Researcher: The target is a DUF4268 domain-containing protein from Bacteroidota: MYGKAEAAQLRQAFWTTFGQYMAPVPSAEGETINWINYRTGLKHVQLRMRTEGRRATIGLELVHPDADIRALHFEQLQALSNMLPPVPGQSWDWQPDAEENGQPMSRVQQQLDGVSPLNREDWPALISFFKPRLLALDEFWSQARYPLEDLM

The starting minibinder is: NNDNEFLEVPKSVLMVFFGFIDQESPEFKDAQGVYEKVLKAKDDAIVKVPKKVLKIVVDELDMYGIDSKFHTEEEIKEARKVFKELKKALK

A model of the two together, with the target as the first chain:
Amino acid sequence: MYGKAEAAQLRQAFWTTFGQYMAPVPSAEGETINWINYRTGLKHVQLRMRTEGRRATIGLELVHPDADIRALHFEQLQALSNMLPPVPGQSWDWQPDAEENGQPMSRVQQQLDGVSPLNREDWPALISFFKPRLLALDEFWSQARYPLEDLM
Amino acid sequence: NNDNEFLEVPKSVLMVFFGFIDQESPEFKDAQGVYEKVLKAKDDAIVKVPKKVLKIVVDELDMYGIDSKFHTEEEIKEARKVFKELKKALK
């Protein structure tokens, strides 16, 4: 239905809109942060919100190229899983072995099917999916970062 | 080894690199002029970028990864390939 330029404009418009919704919200540490370009402060640890096709995902991703180090870091985070706030209706999926676009990783994520930023009617569902999960991951990271940093 | 040296990078790849970088942050002040040039370039252009600016951008991406929010999987795959090549060229 949409050409490549139109699809790119819609994706950009969605993330701009989501960023506006998040702009007044302080982090768990009480800071004003850029929610759209979330900075974990640790190399090889990324918070990623993704949309592809009719699917949305959000997660904390461990991308260290050494699989043994990545596994060690994942085990440390999973040991702290009680600090990750639940979101009603879904459990966090802890994946020790995953892949995104050919990049091996470990991750903890949640997924929503049947939504696309290319359909403006899906935007409320996408925002309702991303916002509480982003806040949960940020709260988790505000505590879990330090034991993981000590391991590095 | 000269900060005034340049590397040539496709505009399409530079758009991925700059796509999520906070253009108003102090870390990217020196890169803002290059970003403006990239925006004005033709879509199929190869842009000469100072190594100093590329080092700043590559270091940021090395720390935080290349984000896929605004780009297709194919664009991201190409950008990751060029990113690896640039890391070698800048070291």

Modeller: All structures and binding effects here are computed predictions, not measurements.

Researcher: The binder's loop residue Asp67 rests against target Arg48. After Asp67→Ser, does it bind more or less avidly?

Modeller: Less avidly, the prediction suggests. No reliable pose emerges, but losing a negative charge beside arginine may be the cost.

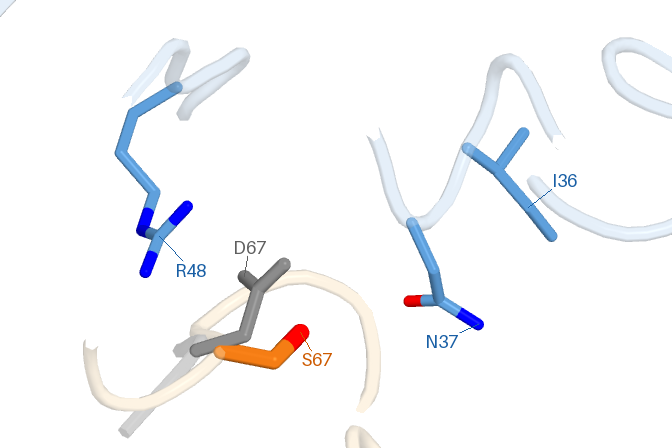
Asp67→Ser near target Ile36, Asn37 and Arg48, with the old side chain gray, the new orange and target residues blue. Each close-up shows one of several predicted models, with close polar atoms joined by dashes; the text follows the consensus of the predictions, so the two can differ.

Researcher: Binder Tyr64, in helix 3, lies against target Arg39 and makes a backbone hydrogen bond to Arg48. Say what Tyr64→Asp does to the interaction.

Modeller: It greatly loosens the predicted interaction, leaving the pose uncertain. Aspartate probably cannot replace the ring's broad contact.

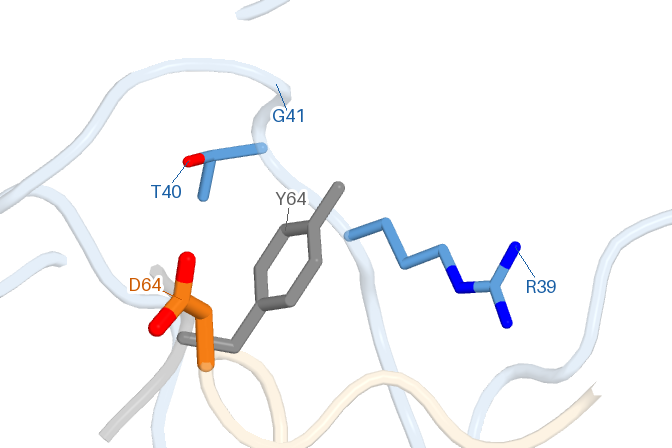
Tyr64→Asp beside target Arg39, Thr40 and Gly41.

Researcher: Binder Phe28 has no steady contact, Met63 touches target Leu42 and Lys43, and Lys69 touches target Trp15, Ile36 and Met49. What's the effect of Phe28→Asp + Met63→Phe + Lys69→Ile?

Modeller: Negative, and strongly so in the prediction. With no dependable pose and three simultaneous mutations, none can be singled out.

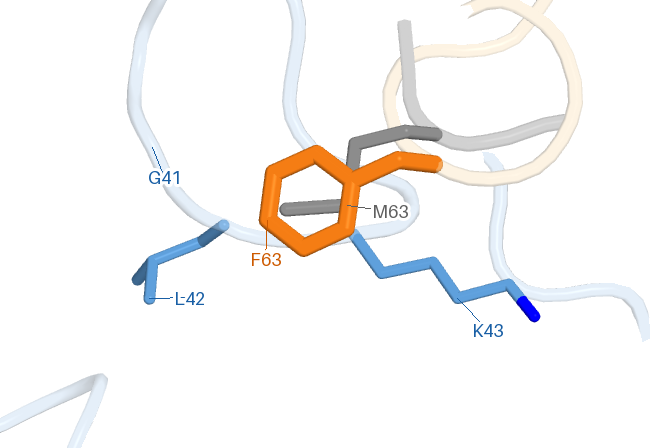
Met63→Phe beside target Gly41, Leu42 and Lys43.

Researcher: Binder Asp62, in helix 3, forms a salt bridge with target Lys43. With Asp62→Trp, would the complex be more or less stable?

Modeller: Less stable, as modelled. The new contacts are unclear, but bulky, neutral tryptophan presumably forfeits the charge pairing.

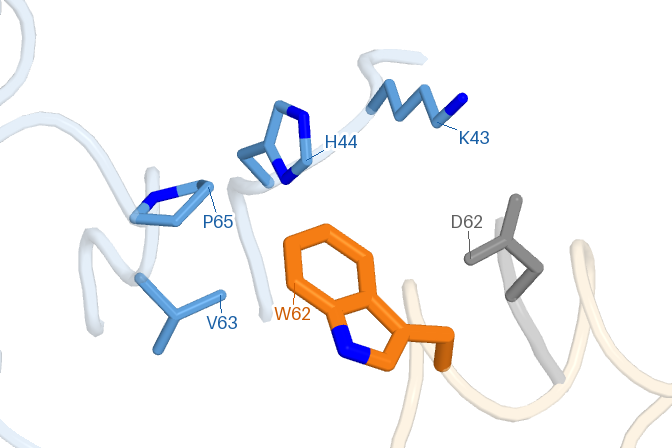
Asp62→Trp near target Lys43 and His44.

Researcher: Binder Phe28, in helix 2, has no lasting target partner. Explain what Phe28→Val does to binding.

Modeller: It leaves predicted binding about unchanged. Valine finds no steady partner either, which is probably why. The starting design remains the reference.

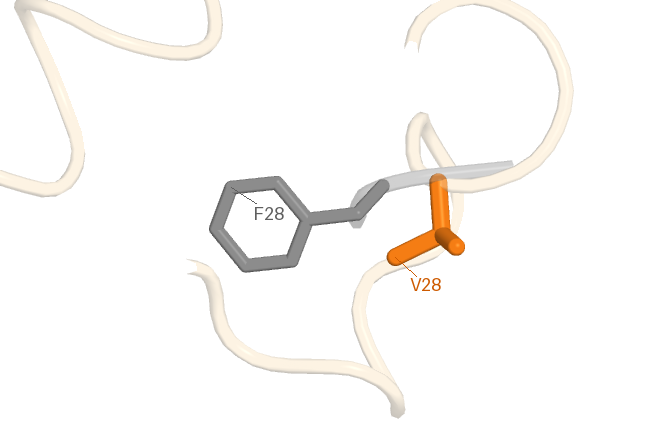
Phe28→Val, with no target residue close enough to draw.

Researcher: True or false: Tyr64→Glu, replacing the ring against target Arg39, makes a weaker binder.

Modeller: True, it is predicted to be far weaker, with no trustworthy pose. A longer acid apparently replaces the ring no better than aspartate.

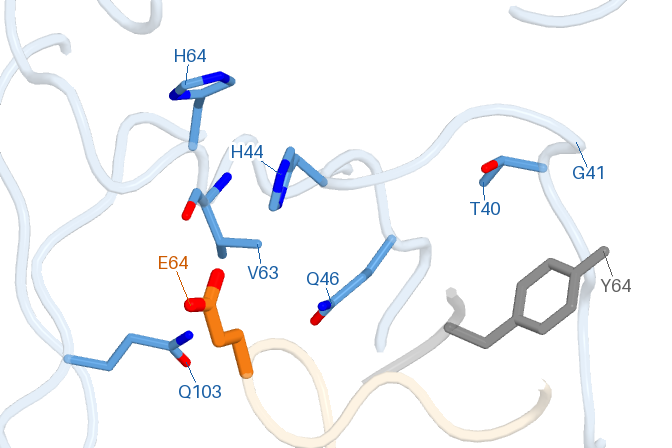
Tyr64→Glu overlaid on the reference pose, near target Thr40, Gly41 and Gln46.

Researcher: Binder Phe20 touches target Asn37, Tyr64 touches target Arg39, and Gly65 grazes target Gln46 and Arg48. After Phe20→Ser + Tyr64→Asp + Gly65→Asp, is binding more or less avid?

Modeller: Less avid in the prediction, with the pose unresolved. The drop is smaller than with Tyr64→Asp alone, so another mutation may partly compensate.

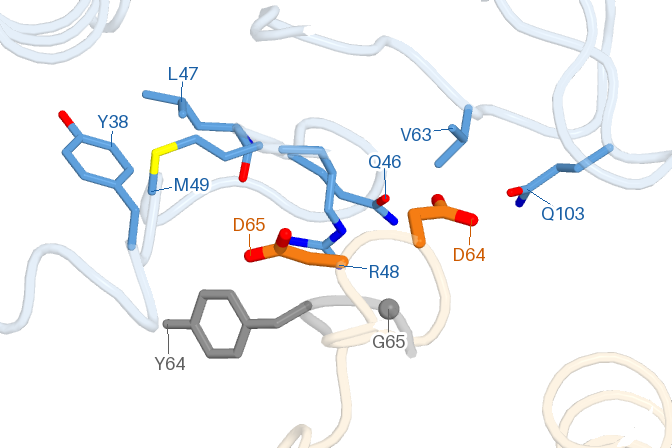
Tyr64→Asp + Gly65→Asp overlaid on the reference pose, near target Gln46 and Arg48.

Researcher: Binder Asp62 pairs with target Lys43, Lys69 lies on the target's Trp15 patch, and Arg80 has no steady contact. Say what Asp62→Glu + Lys69→Ser + Arg80→Met does.

Modeller: It sharply loosens the modelled interaction, and no clear pose remains. Serine may cover that hydrophobic patch poorly, though its effect isn't isolated.

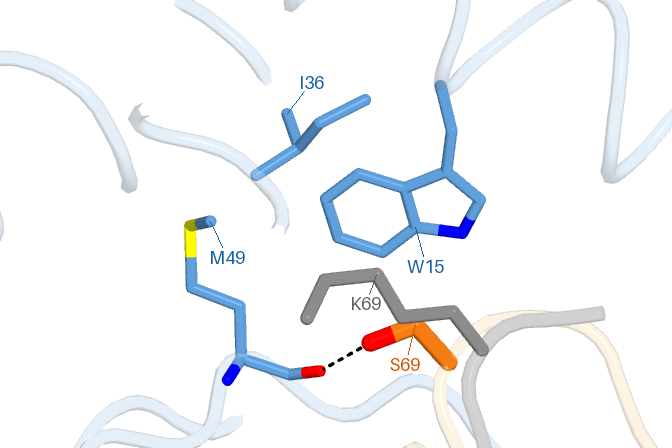
Lys69→Ser beside target Trp15, Ile36 and Met49.

Researcher: Binder Asp62 and Tyr64 meet target Lys43 and Arg39, while Ile66 brushes target Arg48. What's the effect of Asp62→Asn + Tyr64→Ser + Ile66→Glu?

Modeller: Negative, by a large predicted margin. The binder can't be placed reliably; removing both a salt bridge and the ring is a plausible cause.

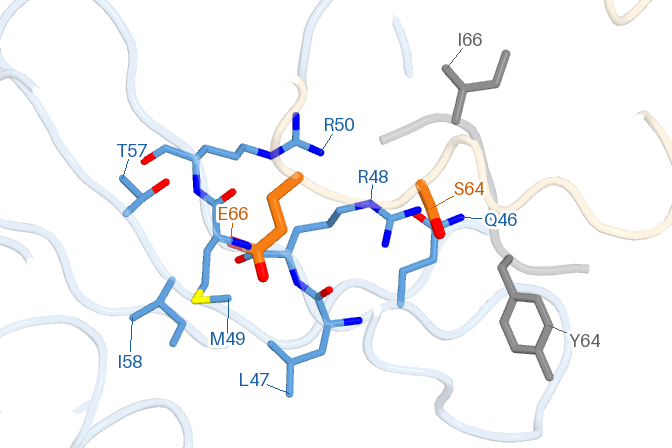
Tyr64→Ser + Ile66→Glu overlaid on the reference pose, near target Gln46, Arg48 and Arg50.

Researcher: Binder Phe20 and Asp67 touch target Asn37 and Arg48, and Glu60 pairs with target Arg39. Would Phe20→Tyr + Glu60→Arg + Asp67→Glu make the complex more or less stable?

Modeller: Far less stable, as computed, with no convincing pose. The charge reversal could repel target Arg39, though the other mutations may contribute.

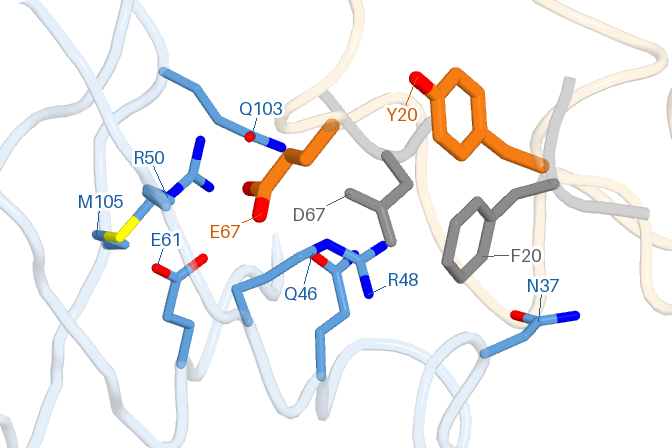
Phe20→Tyr + Asp67→Glu overlaid on the reference pose, near target Asn37 and Arg48.

Researcher: Binder Phe20, in helix 1, leans on target Asn37. Explain what Phe20→Ser alone does.

Modeller: It greatly enhances predicted binding, and this design becomes the reference. Serine only skims Asn37, but binder Ile21 gains a backbone hydrogen bond to that residue, and binder Asp22 touches and hydrogen-bonds to target Asn34. Removing the ring probably lets this polar target loop settle closer.

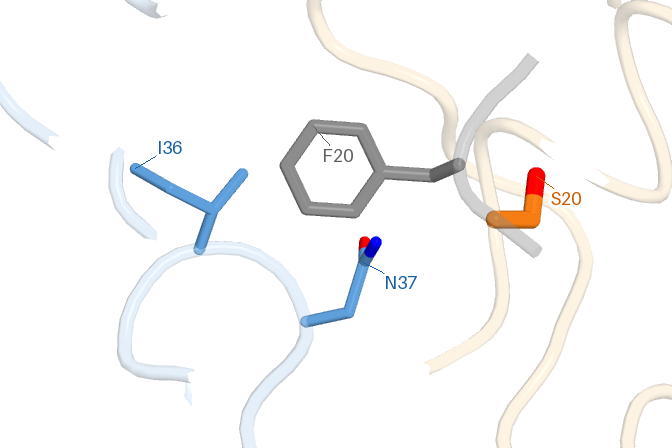
Phe20→Ser beside target Ile36 and Asn37.

Researcher: Binder Tyr64 now covers target Arg39, Thr40 and Gly41, hydrogen-bonding to Gly41's backbone. True or false: Tyr64→Ala weakens binding.

Modeller: True, it is expected to weaken. Backbone hydrogen bonds to target Gln46 and Arg48 survive, but the ring's contacts vanish. Binder Asp22 also loses its bond to target Asn34, and Met63 its contact with target Lys43, suggesting tyrosine steadies the wider interface.

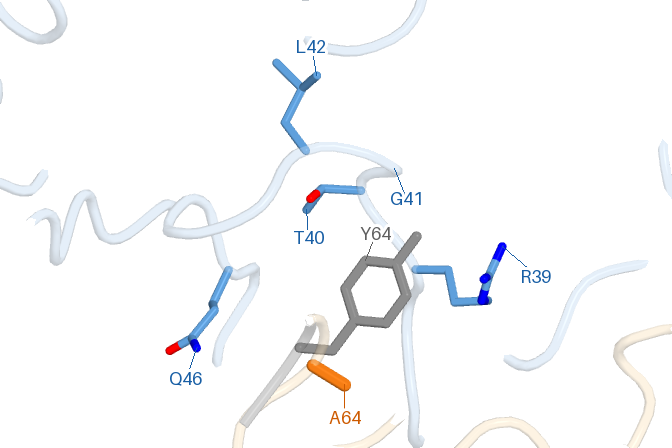
Tyr64→Ala beside target Arg39, Thr40 and Gly41.

Researcher: Binder Gly19 has a backbone hydrogen bond to target Asn37, and Asp67 a salt bridge to target Arg48. Binder Lys69 touches target Trp15 and Met49 and bonds to Ile36's backbone. After Gly19→Ser + Asp67→Asn + Lys69→Pro, is binding more or less avid?

Modeller: More avid, by prediction, so all three join the reference. Ser19 keeps the backbone bond, and Asn67 hydrogen-bonds to target Gln46 and Arg48. Pro69 sits against target Trp15 and Ile36, with a backbone bond to Trp15. Binder Glu73 gains a salt bridge to target Arg50, while binder Ile21 and Tyr64 lose backbone bonds to target Asn37 and Arg48. Proline may stiffen the loop, but the credit can't be divided.

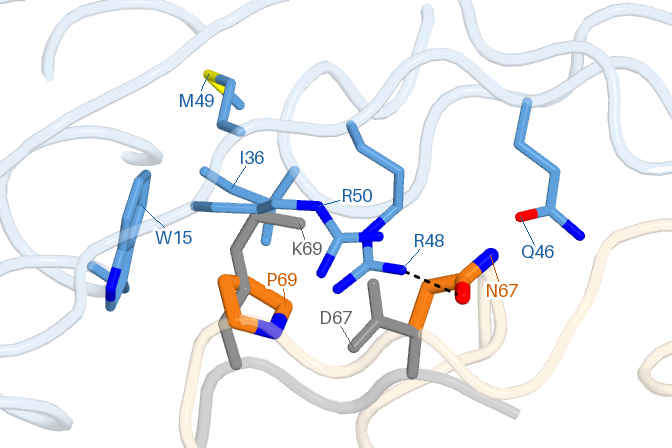
Asp67→Asn + Lys69→Pro near target Trp15, Ile36, Gln46 and Arg48.

Researcher: Binder Pro69 and Phe70 share target Trp15 and Ile36, Phe70 also touches target Gln12, and Arg80 sits near target Arg48. Say what Pro69→Val + Phe70→Ile + Arg80→Tyr does.

Modeller: It loosens the predicted interaction. Tyr80 hydrogen-bonds to target Gln103, but Val69 and Ile70 pack only against Trp15, and binder Ser19 and Asp22 lose their bonds to target Asn37 and Asn34. Those losses probably outweigh the gain.

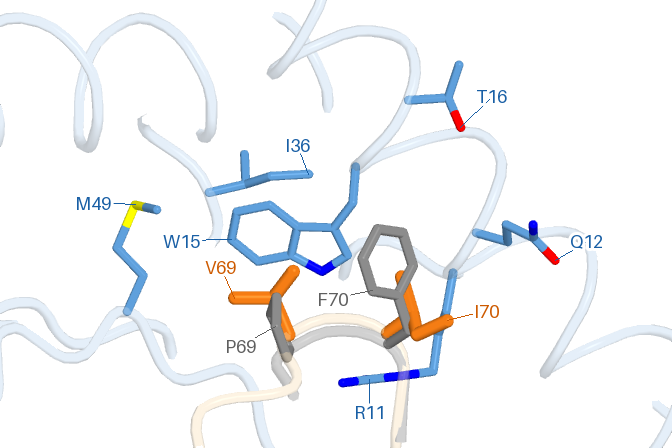
Pro69→Val + Phe70→Ile near target Gln12, Trp15 and Ile36.

Researcher: What's the effect of Pro69→Leu, where proline meets target Trp15 and Ile36?

Modeller: Negative, with a large predicted loss and no settled pose. Hydrophobicity alone seems insufficient; proline's compact shape or backbone constraint may matter.

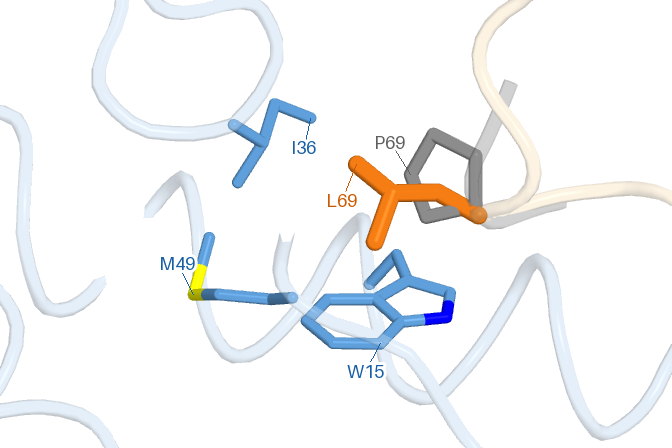
Pro69→Leu beside target Trp15, Ile36 and Met49.

Researcher: With Pro69→Tyr on that same patch, would the complex be more or less stable?

Modeller: Less stable, as modelled. Tyrosine touches target Trp15, Ile36 and Met49 and bonds to Met49's backbone. However, binder Asn67 loses its hydrogen bonds, and Glu73 its bridge to target Arg50. Accommodating the ring may displace them.

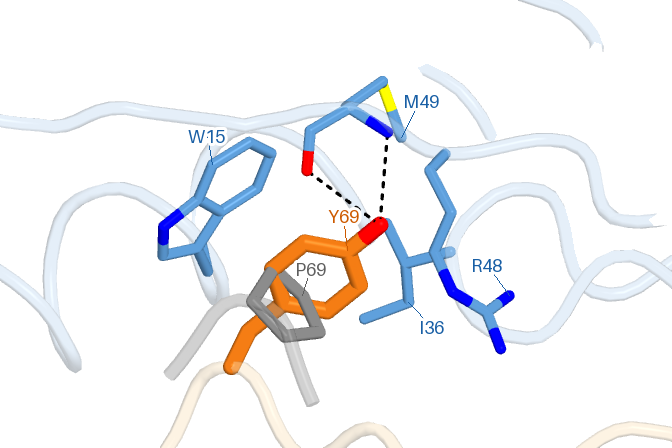
Pro69→Tyr near target Trp15, Ile36, Arg48 and Met49.

Researcher: Binder Glu73, in helix 4, forms salt bridges with target Arg48 and Arg50, hydrogen-bonds to Asn101 and lies near Glu52. Explain what Glu73→Asp does.

Modeller: It enhances predicted binding and is kept. Aspartate loses those bonds, touches target Glu52 and sits near target Glu100, both negative like itself. These contacts don't explain the gain.

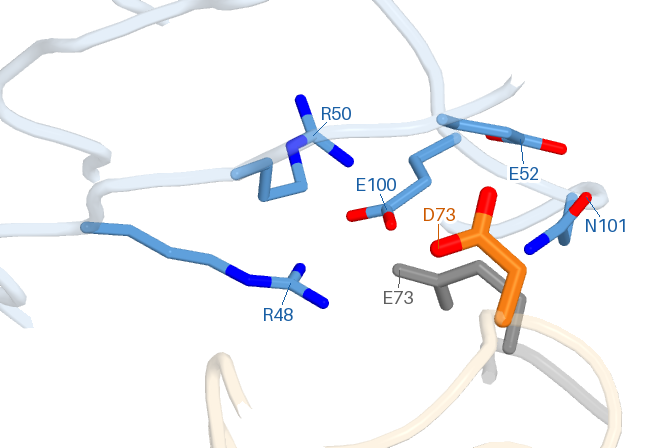
Glu73→Asp near target Arg48, Arg50, Glu52, Glu100 and Asn101.

Researcher: Which design is best overall?

Modeller: The one carrying Gly19→Ser + Phe20→Ser + Asp67→Asn + Lys69→Pro + Glu73→Asp, predicted to bind far better than the start: NNDNEFLEVPKSVLMVFFSSIDQESPEFKDAQGVYEKVLKAKDDAIVKVPKKVLKIVVDELDMYGINSPFHTDEEIKEARKVFKELKKALK

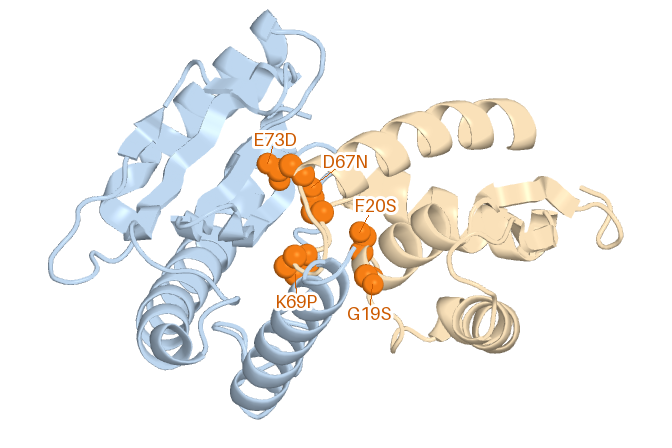
The whole complex, with the target pale blue, the binder pale orange and side chains differing from the start as orange spheres.

Researcher: What does this target want from a binder?

Modeller: The predictions favor a small residue, serine, at binder position 20, with Ile21 and Asp22 reaching target Asn37 and Asn34. In helix 3 they favor aromatic Tyr64 and acidic Glu60 against target Arg39, acidic Asp62 by target Lys43, and hydrophobic Met63 on target Leu42. Rigid Pro69 and aromatic Phe70 cover target Trp15 and Ile36, polar Asn67 meets target Gln46 and Arg48, and position 73 prefers aspartate to glutamate. The evidence for binder Glu60, Met63, Asn67 and Phe70 rests on contacts and combined mutations, so it is less certain.

They disfavor acids or alanine at binder position 64, tryptophan at 62, serine at 67, and leucine or tyrosine in place of Pro69.